The target was a VOC family protein from Actinomycetes.

Target sequence: MIPFDTPDPRRLARWWADRLGAEVVLDADGFFCILAVPGWSTNLGFQLVESPTAGKNRVHLDLGWDEGQEREQGVAAWVDAGAEHLGQRGEADFHWDTFADPDGNQFCISSAH

Starting nanobody, numbered sequentially along its chain: QVQLQESGGGLVQAGGSLRLSCAASGSLSGYDLLGWYRQAPGKEREQVAGIFSDGSTAYADSVKGRFTISRDNDTVYLQMNSLKPEDTAVYYCAASRFDTGLNPRLYRYWGQGTQVTVSS

Here is the predicted structure of the unmutated complex.
Amino acid sequence: MIPFDTPDPRRLARWWADRLGAEVVLDADGFFCILAVPGWSTNLGFQLVESPTAGKNRVHLDLGWDEGQEREQGVAAWVDAGAEHLGQRGEADFHWDTFADPDGNQFCISSAH
Amino acid sequence: QVQLQESGGGLVQAGGSLRLSCAASGSLSGYDLLGWYRQAPGKEREQVAGIFSDGSTAYADSVKGRFTISRDNDTVYLQMNSLKPEDTAVYYCAASRFDTGLNPRLYRYWGQGTQVTVSS
């Protein structure tokens, strides 16, 4: 399990559940949530921490665009859902987009094809 | 399985203080979260405070700055200051263990509860 420290486990877990097409499979009265993502070999966890450590996260998720998803439409959908788009990076033959989730945790989405 | 027994409840005037204790019949070292919960008549049980195995604490917004959870070995405490009539409830201690494998499970054990009544 990969836990996130968050001031609101239910809010952050539900946001990621929507984005990943996943389910919250454990909720300890809002103190701790576990999210099961289809096809993943590990779960995401969300632990209640009133004042999480500030700054850029030292570990981040590296996700892929859905098959057939146009990048501009995908970026718009994540921003509409509450992600912050931080920019596109990469070279001509490999690109990714960096985002922040509602808590400011940075993550990347890249295209496979 | 741990057995939990709360004590220290009672009647107190608004603005007063109480200290709740939760004694365990065994070791609490195998539990990921120790918590205090409360249930007022006709309402759902709600979380009040928790202390995790790493020592971090968390509180419901309605009690922040007034309540303090702490642990000493196999006893959990809730110091309640600046009590309000809205704090009137049965208070429960709970010990939770998380199975964080691919099929997550929550194991939770409850005390019997102690009544706290805050008069205006």

All structures and effects on binding described here were computed rather than measured, and they may be mistaken.

The first mutant combined Ser53→Arg in CDR2 with Arg97→Glu, Asp99→Asn and Leu102→Gly in CDR3, and it was predicted to bind much more weakly than the starting nanobody. Of the original residues, Leu102 had grazed the target's Ser41, Thr42 and Asn43, while the others had no lasting contact. The mutant could not be placed reliably on the target, and those sparse contacts did not explain so large a loss. The starting nanobody remained the working design.

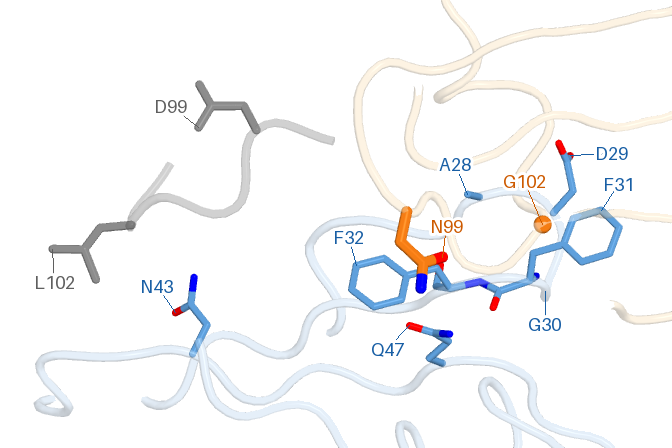
Leu102→Gly and Asp99→Asn are laid onto the starting pose, with old side chains in gray, new ones in orange and target residues, including Asp29, Phe31, Phe32 and Asn43, in blue. Dashes in these pictures mark polar contacts in a single prediction; the discussion ignores those that don't recur across predictions.

Phe98→Trp, in CDR3, was predicted to strengthen binding. The phenylalanine had rested against the target's Ala28 and Phe32, and tryptophan kept both contacts while reaching Leu26 and Ile34 as well. Its larger ring system probably covered more of this nonpolar patch on the target's strands. Nearby, the binder's Leu102 gained a backbone hydrogen bond to target Asn43. Trp98 was carried forward.

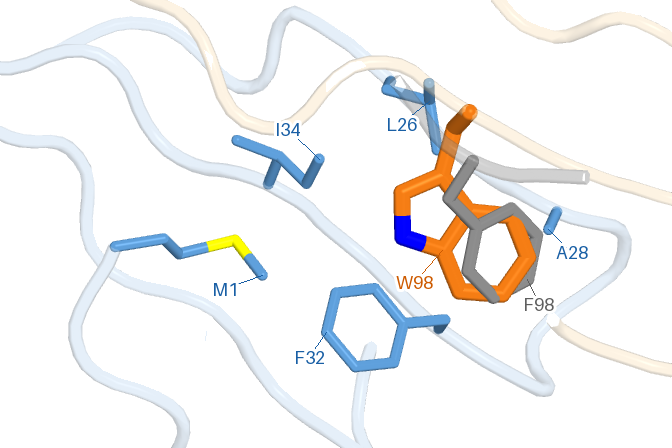
Phe98→Trp is shown with target residues Met1, Leu26, Ala28, Phe32 and Ile34.

With Ser96→Leu, also in CDR3, the nanobody was predicted to bind more tightly. Serine had made no persistent contact, whereas leucine just reached the target's Ala28 and Asp29. Elsewhere, the binder's framework residue Lys64 formed a salt bridge with target Glu50, and its Leu102 lost the backbone hydrogen bond to target Asn43. Leucine may have filled a small gap or shifted how the loop sat, but its light contact left the cause uncertain. Leu96 joined the working design.

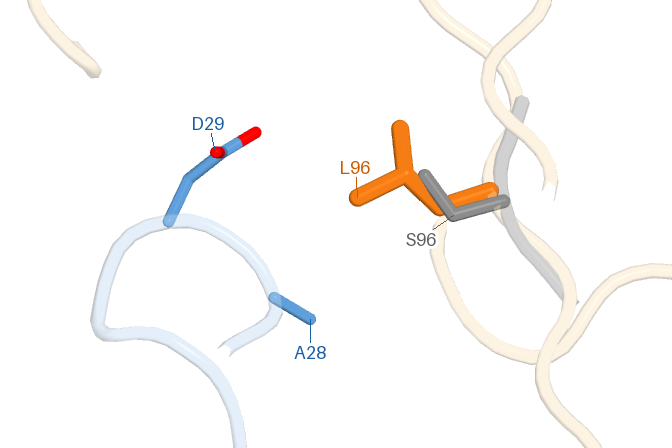
Ser96→Leu is shown beside the target's Ala28 and Asp29.

The CDR3 change Tyr107→Thr left predicted binding about the same. Neither the aromatic ring nor the smaller threonine engaged the target steadily, although the neighboring binder residues Leu106 and Arg108 did. Being next to a contact in the sequence need not put a side chain in the interface. Tyr107 was retained.

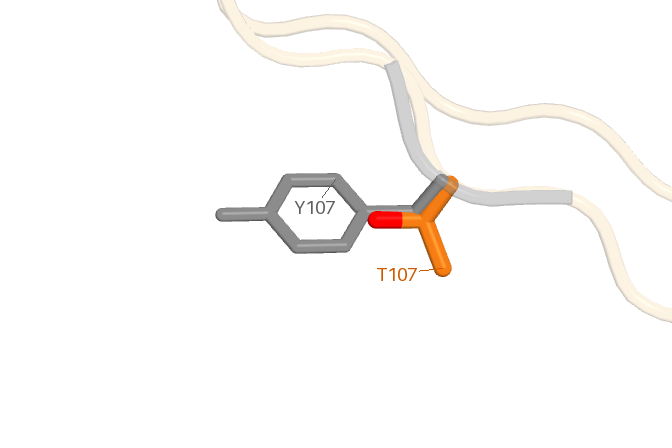
Tyr107→Thr is shown with no target residue close enough to draw.

Leu102→Phe, in the middle of CDR3, was computed to be neutral. In the working design, leucine lay against the target's Thr42, while phenylalanine only brushed Asn43. The ring apparently found no extra surface to cover along this polar stretch of the target, and the change was set aside.

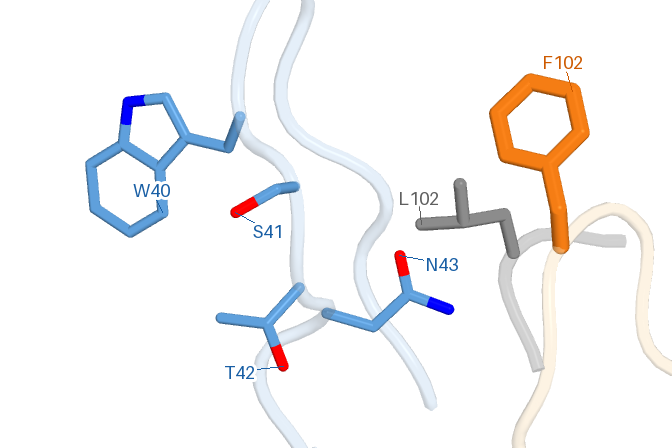
Leu102→Phe is shown with target residues Trp40, Ser41, Thr42 and Asn43.

In CDR1, Asp32→Asn made no appreciable difference to predicted binding. The change removed a negative charge while keeping nearly the same shape, but neither residue had a stable contact with the target. The working design stayed as it was.

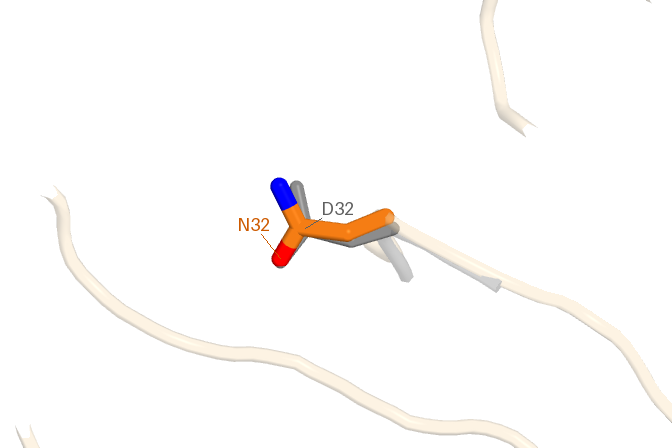
Asp32→Asn is shown with no target residue in drawing range.

A mutant carrying Gly101→Tyr in CDR3 was predicted to bind about as tightly as the working design. Glycine had made a backbone hydrogen bond to the target's Asn43, and tyrosine made the same one. A main-chain bond can survive a large change of side chain, and here the ring added no contact of its own. The mutant was not adopted.

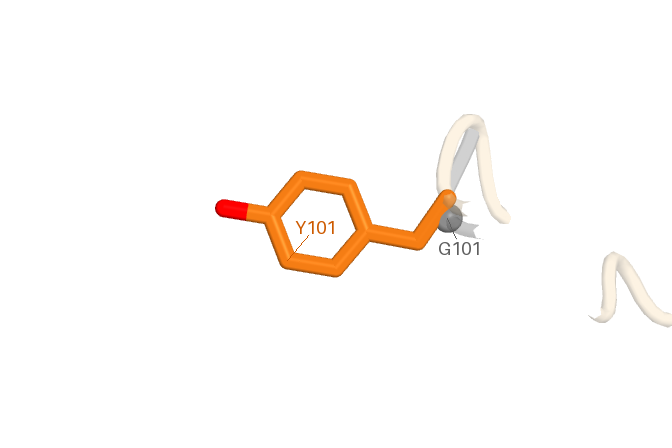
Gly101→Tyr is shown without target residues, none being near enough to draw.

Leu102→Gly, tried alone in CDR3, was computed to be neither favorable nor unfavorable. Removing the side chain gave up the contact with target Thr42 and left no steady contact in its place. As with phenylalanine, the result suggested that leucine's packing here contributed little. The working design kept Leu102.

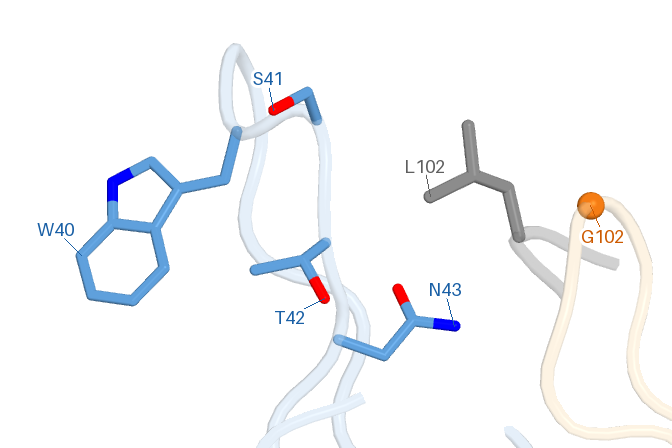
Leu102→Gly is shown next to the target segment from Trp40 to Asn43.

The next mutant combined Asp32→Asn in CDR1, Ser56→Gly in CDR2, and Gly101→Tyr and Arg105→Lys in CDR3, and it was predicted to bind more tightly. Asn32 still made no steady contact, Tyr101 preserved the backbone bond to target Asn43, and Lys105 skimmed target Leu26 as arginine had. Gly56 gave up the serine's hydrogen bond to target Gln47. The new contacts arose elsewhere: the binder's Phe52 reached target Leu48, and its Leu102 regained the backbone bond to target Asn43.

Asp32→Asn and Gly101→Tyr had each been neutral alone, so the gain could have come from the other two changes or from the combination, perhaps through a small adjustment of the loops. No single change could be credited, and all four entered the working design.

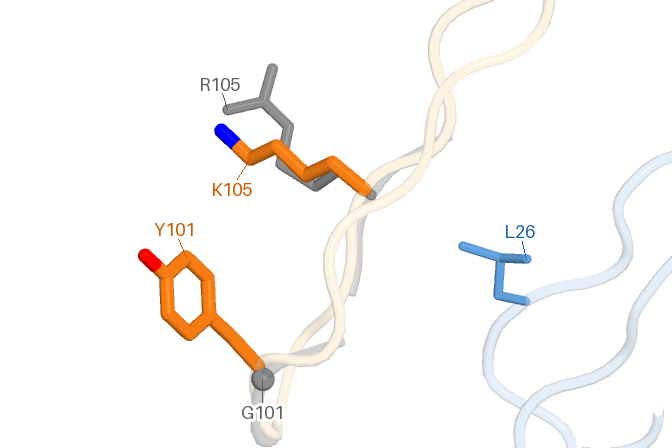
Gly101→Tyr and Arg105→Lys are shown with the target's Leu26.

Together, Leu33→Glu in CDR1 and Leu102→Ser, Lys105→Val and Arg108→Asn in CDR3 were predicted to weaken binding greatly. Leu33 had lain against the target's Phe31, and Arg108 had formed a salt bridge with the target's Asp29. Leu102 had met the target from Ser41 to Asn43, while Lys105 had only light contact with target Leu26.

No dependable model of the complex emerged, so the new contacts were unknown. Placing a charge against an aromatic ring and removing the partner of an acidic residue were both plausible causes, but their effects could not be separated. None of the changes was kept.

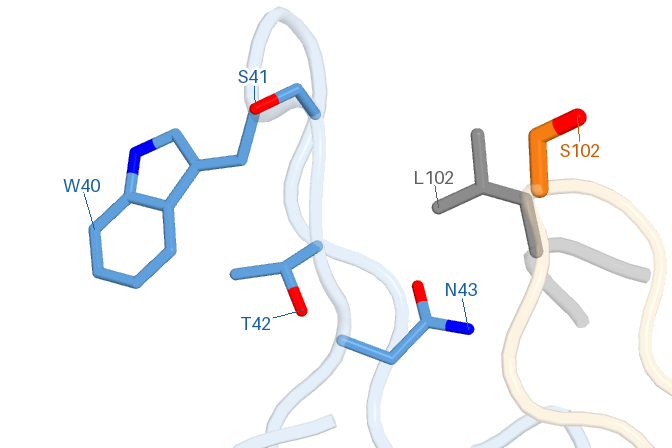
Leu102→Ser is shown with the target's Trp40, Ser41, Thr42 and Asn43.

Predicted binding was essentially unchanged by Tyr31→Phe in CDR1. This removed only a hydroxyl group from a binder ring that had no lasting contact with the target before or after. Tyrosine stayed in the working design.

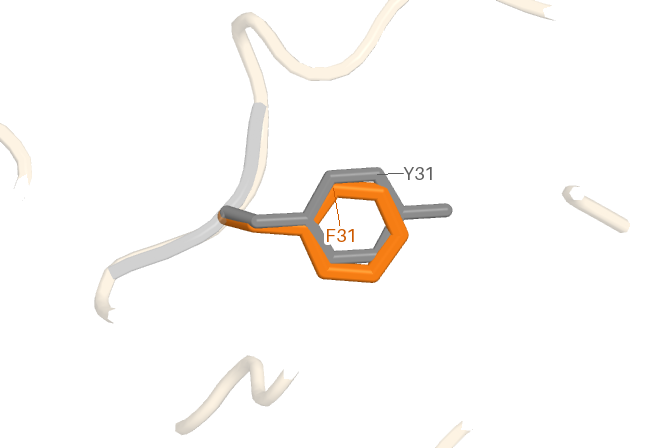
The binder's Tyr31→Phe is shown with no target residue near enough to include.

Arg97→Glu, in CDR3, was computed to be neutral and was not retained. Neither side chain held a contact with the target, which probably explained why even a charge reversal was tolerated. Both this change and Leu102→Gly had now been harmless alone, although in later designs. That pointed tentatively to Ser53→Arg, Asp99→Asn or a combined effect as the source of the first mutant's loss.

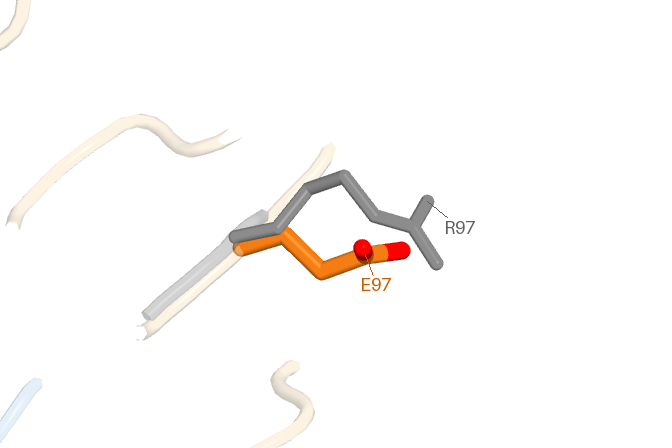
Arg97→Glu is shown with no target residue within drawing distance.

Tyr107→Thr was tried again on the updated working design and had little effect on predicted binding. Both residues still lacked a steady contact, so the intervening changes had apparently given this CDR3 position no new role. Tyrosine again remained.

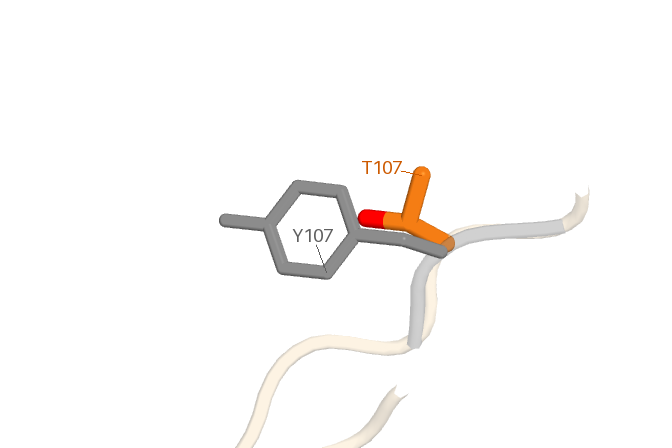
Tyr107→Thr is shown in the updated design, with no target residue close enough to appear.

Another mutant joined Phe52→Tyr in CDR2 with Leu96→Glu, Trp98→Phe and Tyr101→Gly in CDR3, and it was computed to be highly unfavorable. Phe52 had been seated against the target's Phe31, Gln47 and Leu48, and Trp98 against the target's Leu26, Ala28 and Phe32. Leu96 had sat at the edge of target Ala28 and Asp29, while Tyr101 had bonded through its backbone to target Asn43.

The mutant's position on the target was too uncertain to reveal new contacts. Phe98 undid an earlier favorable change, Glu96 may have been repelled by target Asp29, and the hydroxyl of Tyr52 may have fitted poorly. These remained inferences, and the whole set was discarded.

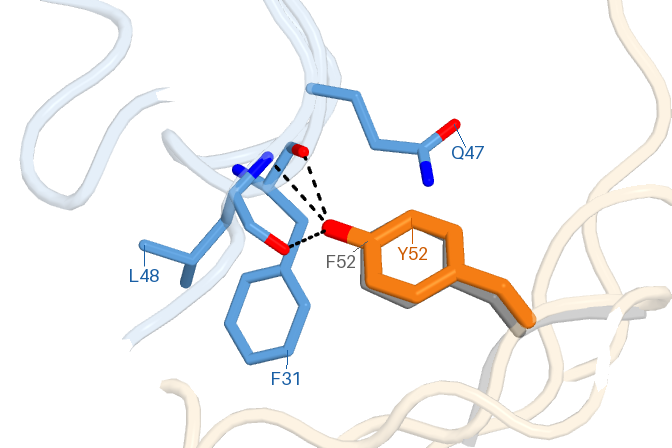
Phe52→Tyr is shown with target residues Phe31, Gln47 and Leu48.

With Leu33→Met in CDR1, Phe52→Leu and Tyr59→Trp in CDR2, and Arg108→Val in CDR3, the nanobody was predicted to bind far more weakly. Met33 and Leu52 both still met the target's Phe31, but Leu52 no longer reached the target's Gln47 and Leu48. Trp59 only grazed target Glu50, where tyrosine had made a backbone hydrogen bond, and the binder's Ala58 also lost contact with that glutamate. Short, uncharged Val108 could not replace the salt bridge to target Asp29.

The binder's own Gln47, in the framework, gained a hydrogen bond to the backbone of target Asp29, and its Leu96 settled against target Ala28. These gains apparently did not offset the losses, none of which could be blamed alone. The working design was left unchanged.

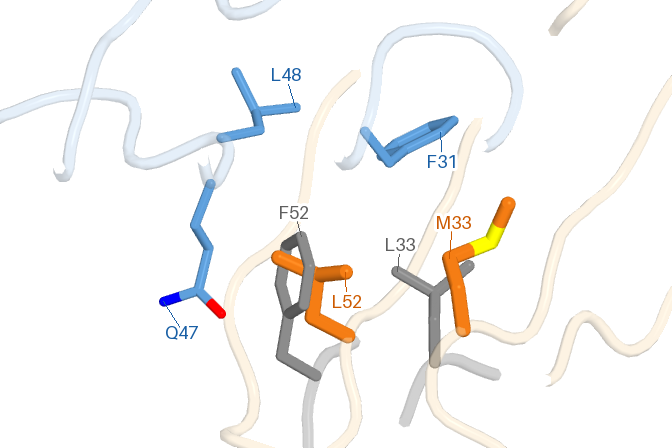
Phe52→Leu and Leu33→Met are shown with the target's Phe31, Gln47 and Leu48.

Leu102→Gly, repeated in the current CDR3, was predicted to neither strengthen nor weaken binding. Glycine lost the leucine's packing against the target's Ser41 and Thr42 but kept the backbone hydrogen bond to target Asn43. Another backbone bond to that asparagine shifted from the binder's Tyr101 to its Thr100. Once more the side chain seemed dispensable, and the change was not taken up.

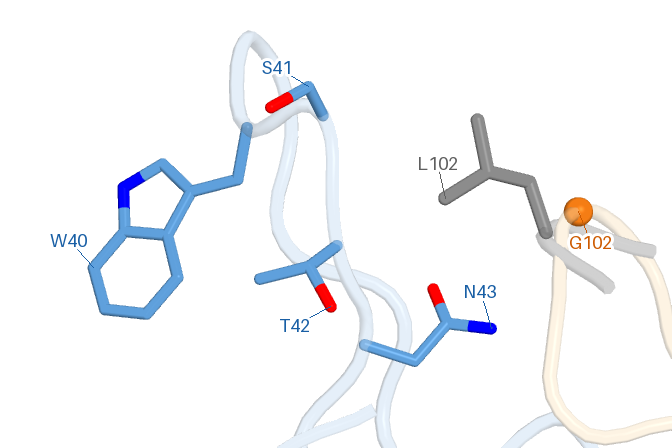
Leu102→Gly is shown in the updated design beside target residues Trp40, Ser41, Thr42 and Asn43.

The best design overall carried Asp32→Asn, Ser56→Gly, Ser96→Leu, Phe98→Trp, Gly101→Tyr and Arg105→Lys. It was predicted to bind much more tightly than the starting nanobody, and its interface was modelled with confidence.

Final sequence: QVQLQESGGGLVQAGGSLRLSCAASGSLSGYNLLGWYRQAPGKEREQVAGIFSDGGTAYADSVKGRFTISRDNDTVYLQMNSLKPEDTAVYYCAALRWDTYLNPKLYRYWGQGTQVTVSS

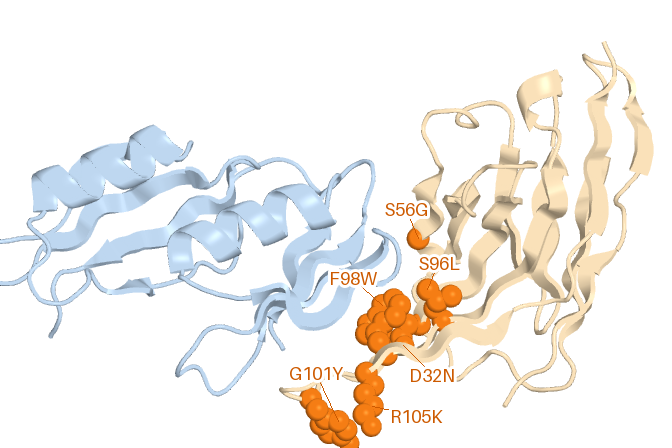
The whole final complex is shown with the target in pale blue, the binder in pale orange and the side chains that differ from the start as orange spheres.

The predictions favored a binder that covered the nonpolar side chains of the target's strands. Tryptophan was preferred to phenylalanine at binder position 98, over target Leu26, Ala28 and Phe32, and leucine was preferred to serine at position 96. The binder's Pro104 and Leu106 extended that cover, while its Leu33, Tyr37, Gln47 and Phe52 gathered around target Phe31. The best design also supplied partners for the target's acidic loop residues, with binder Arg108 and Tyr37 meeting Asp29, and binder Lys64 and the Tyr59 backbone meeting Glu50. The binder's Asp54 hydrogen-bonded to target Gln47. Apart from positions 96 and 98, these roles rested on modelled contacts and combined changes rather than isolated tests.

Binder positions 101 and 102 engaged target Asn43 through the backbone and accepted very different side chains, and positions 31, 32, 97 and 107 were indifferent to the single changes tried. The predictions disfavored combinations that put acidic residues at binder positions 33 or 96, replaced Phe52 or removed the charge of Arg108. They also warned against assuming that several residues with little target contact could safely be changed at once.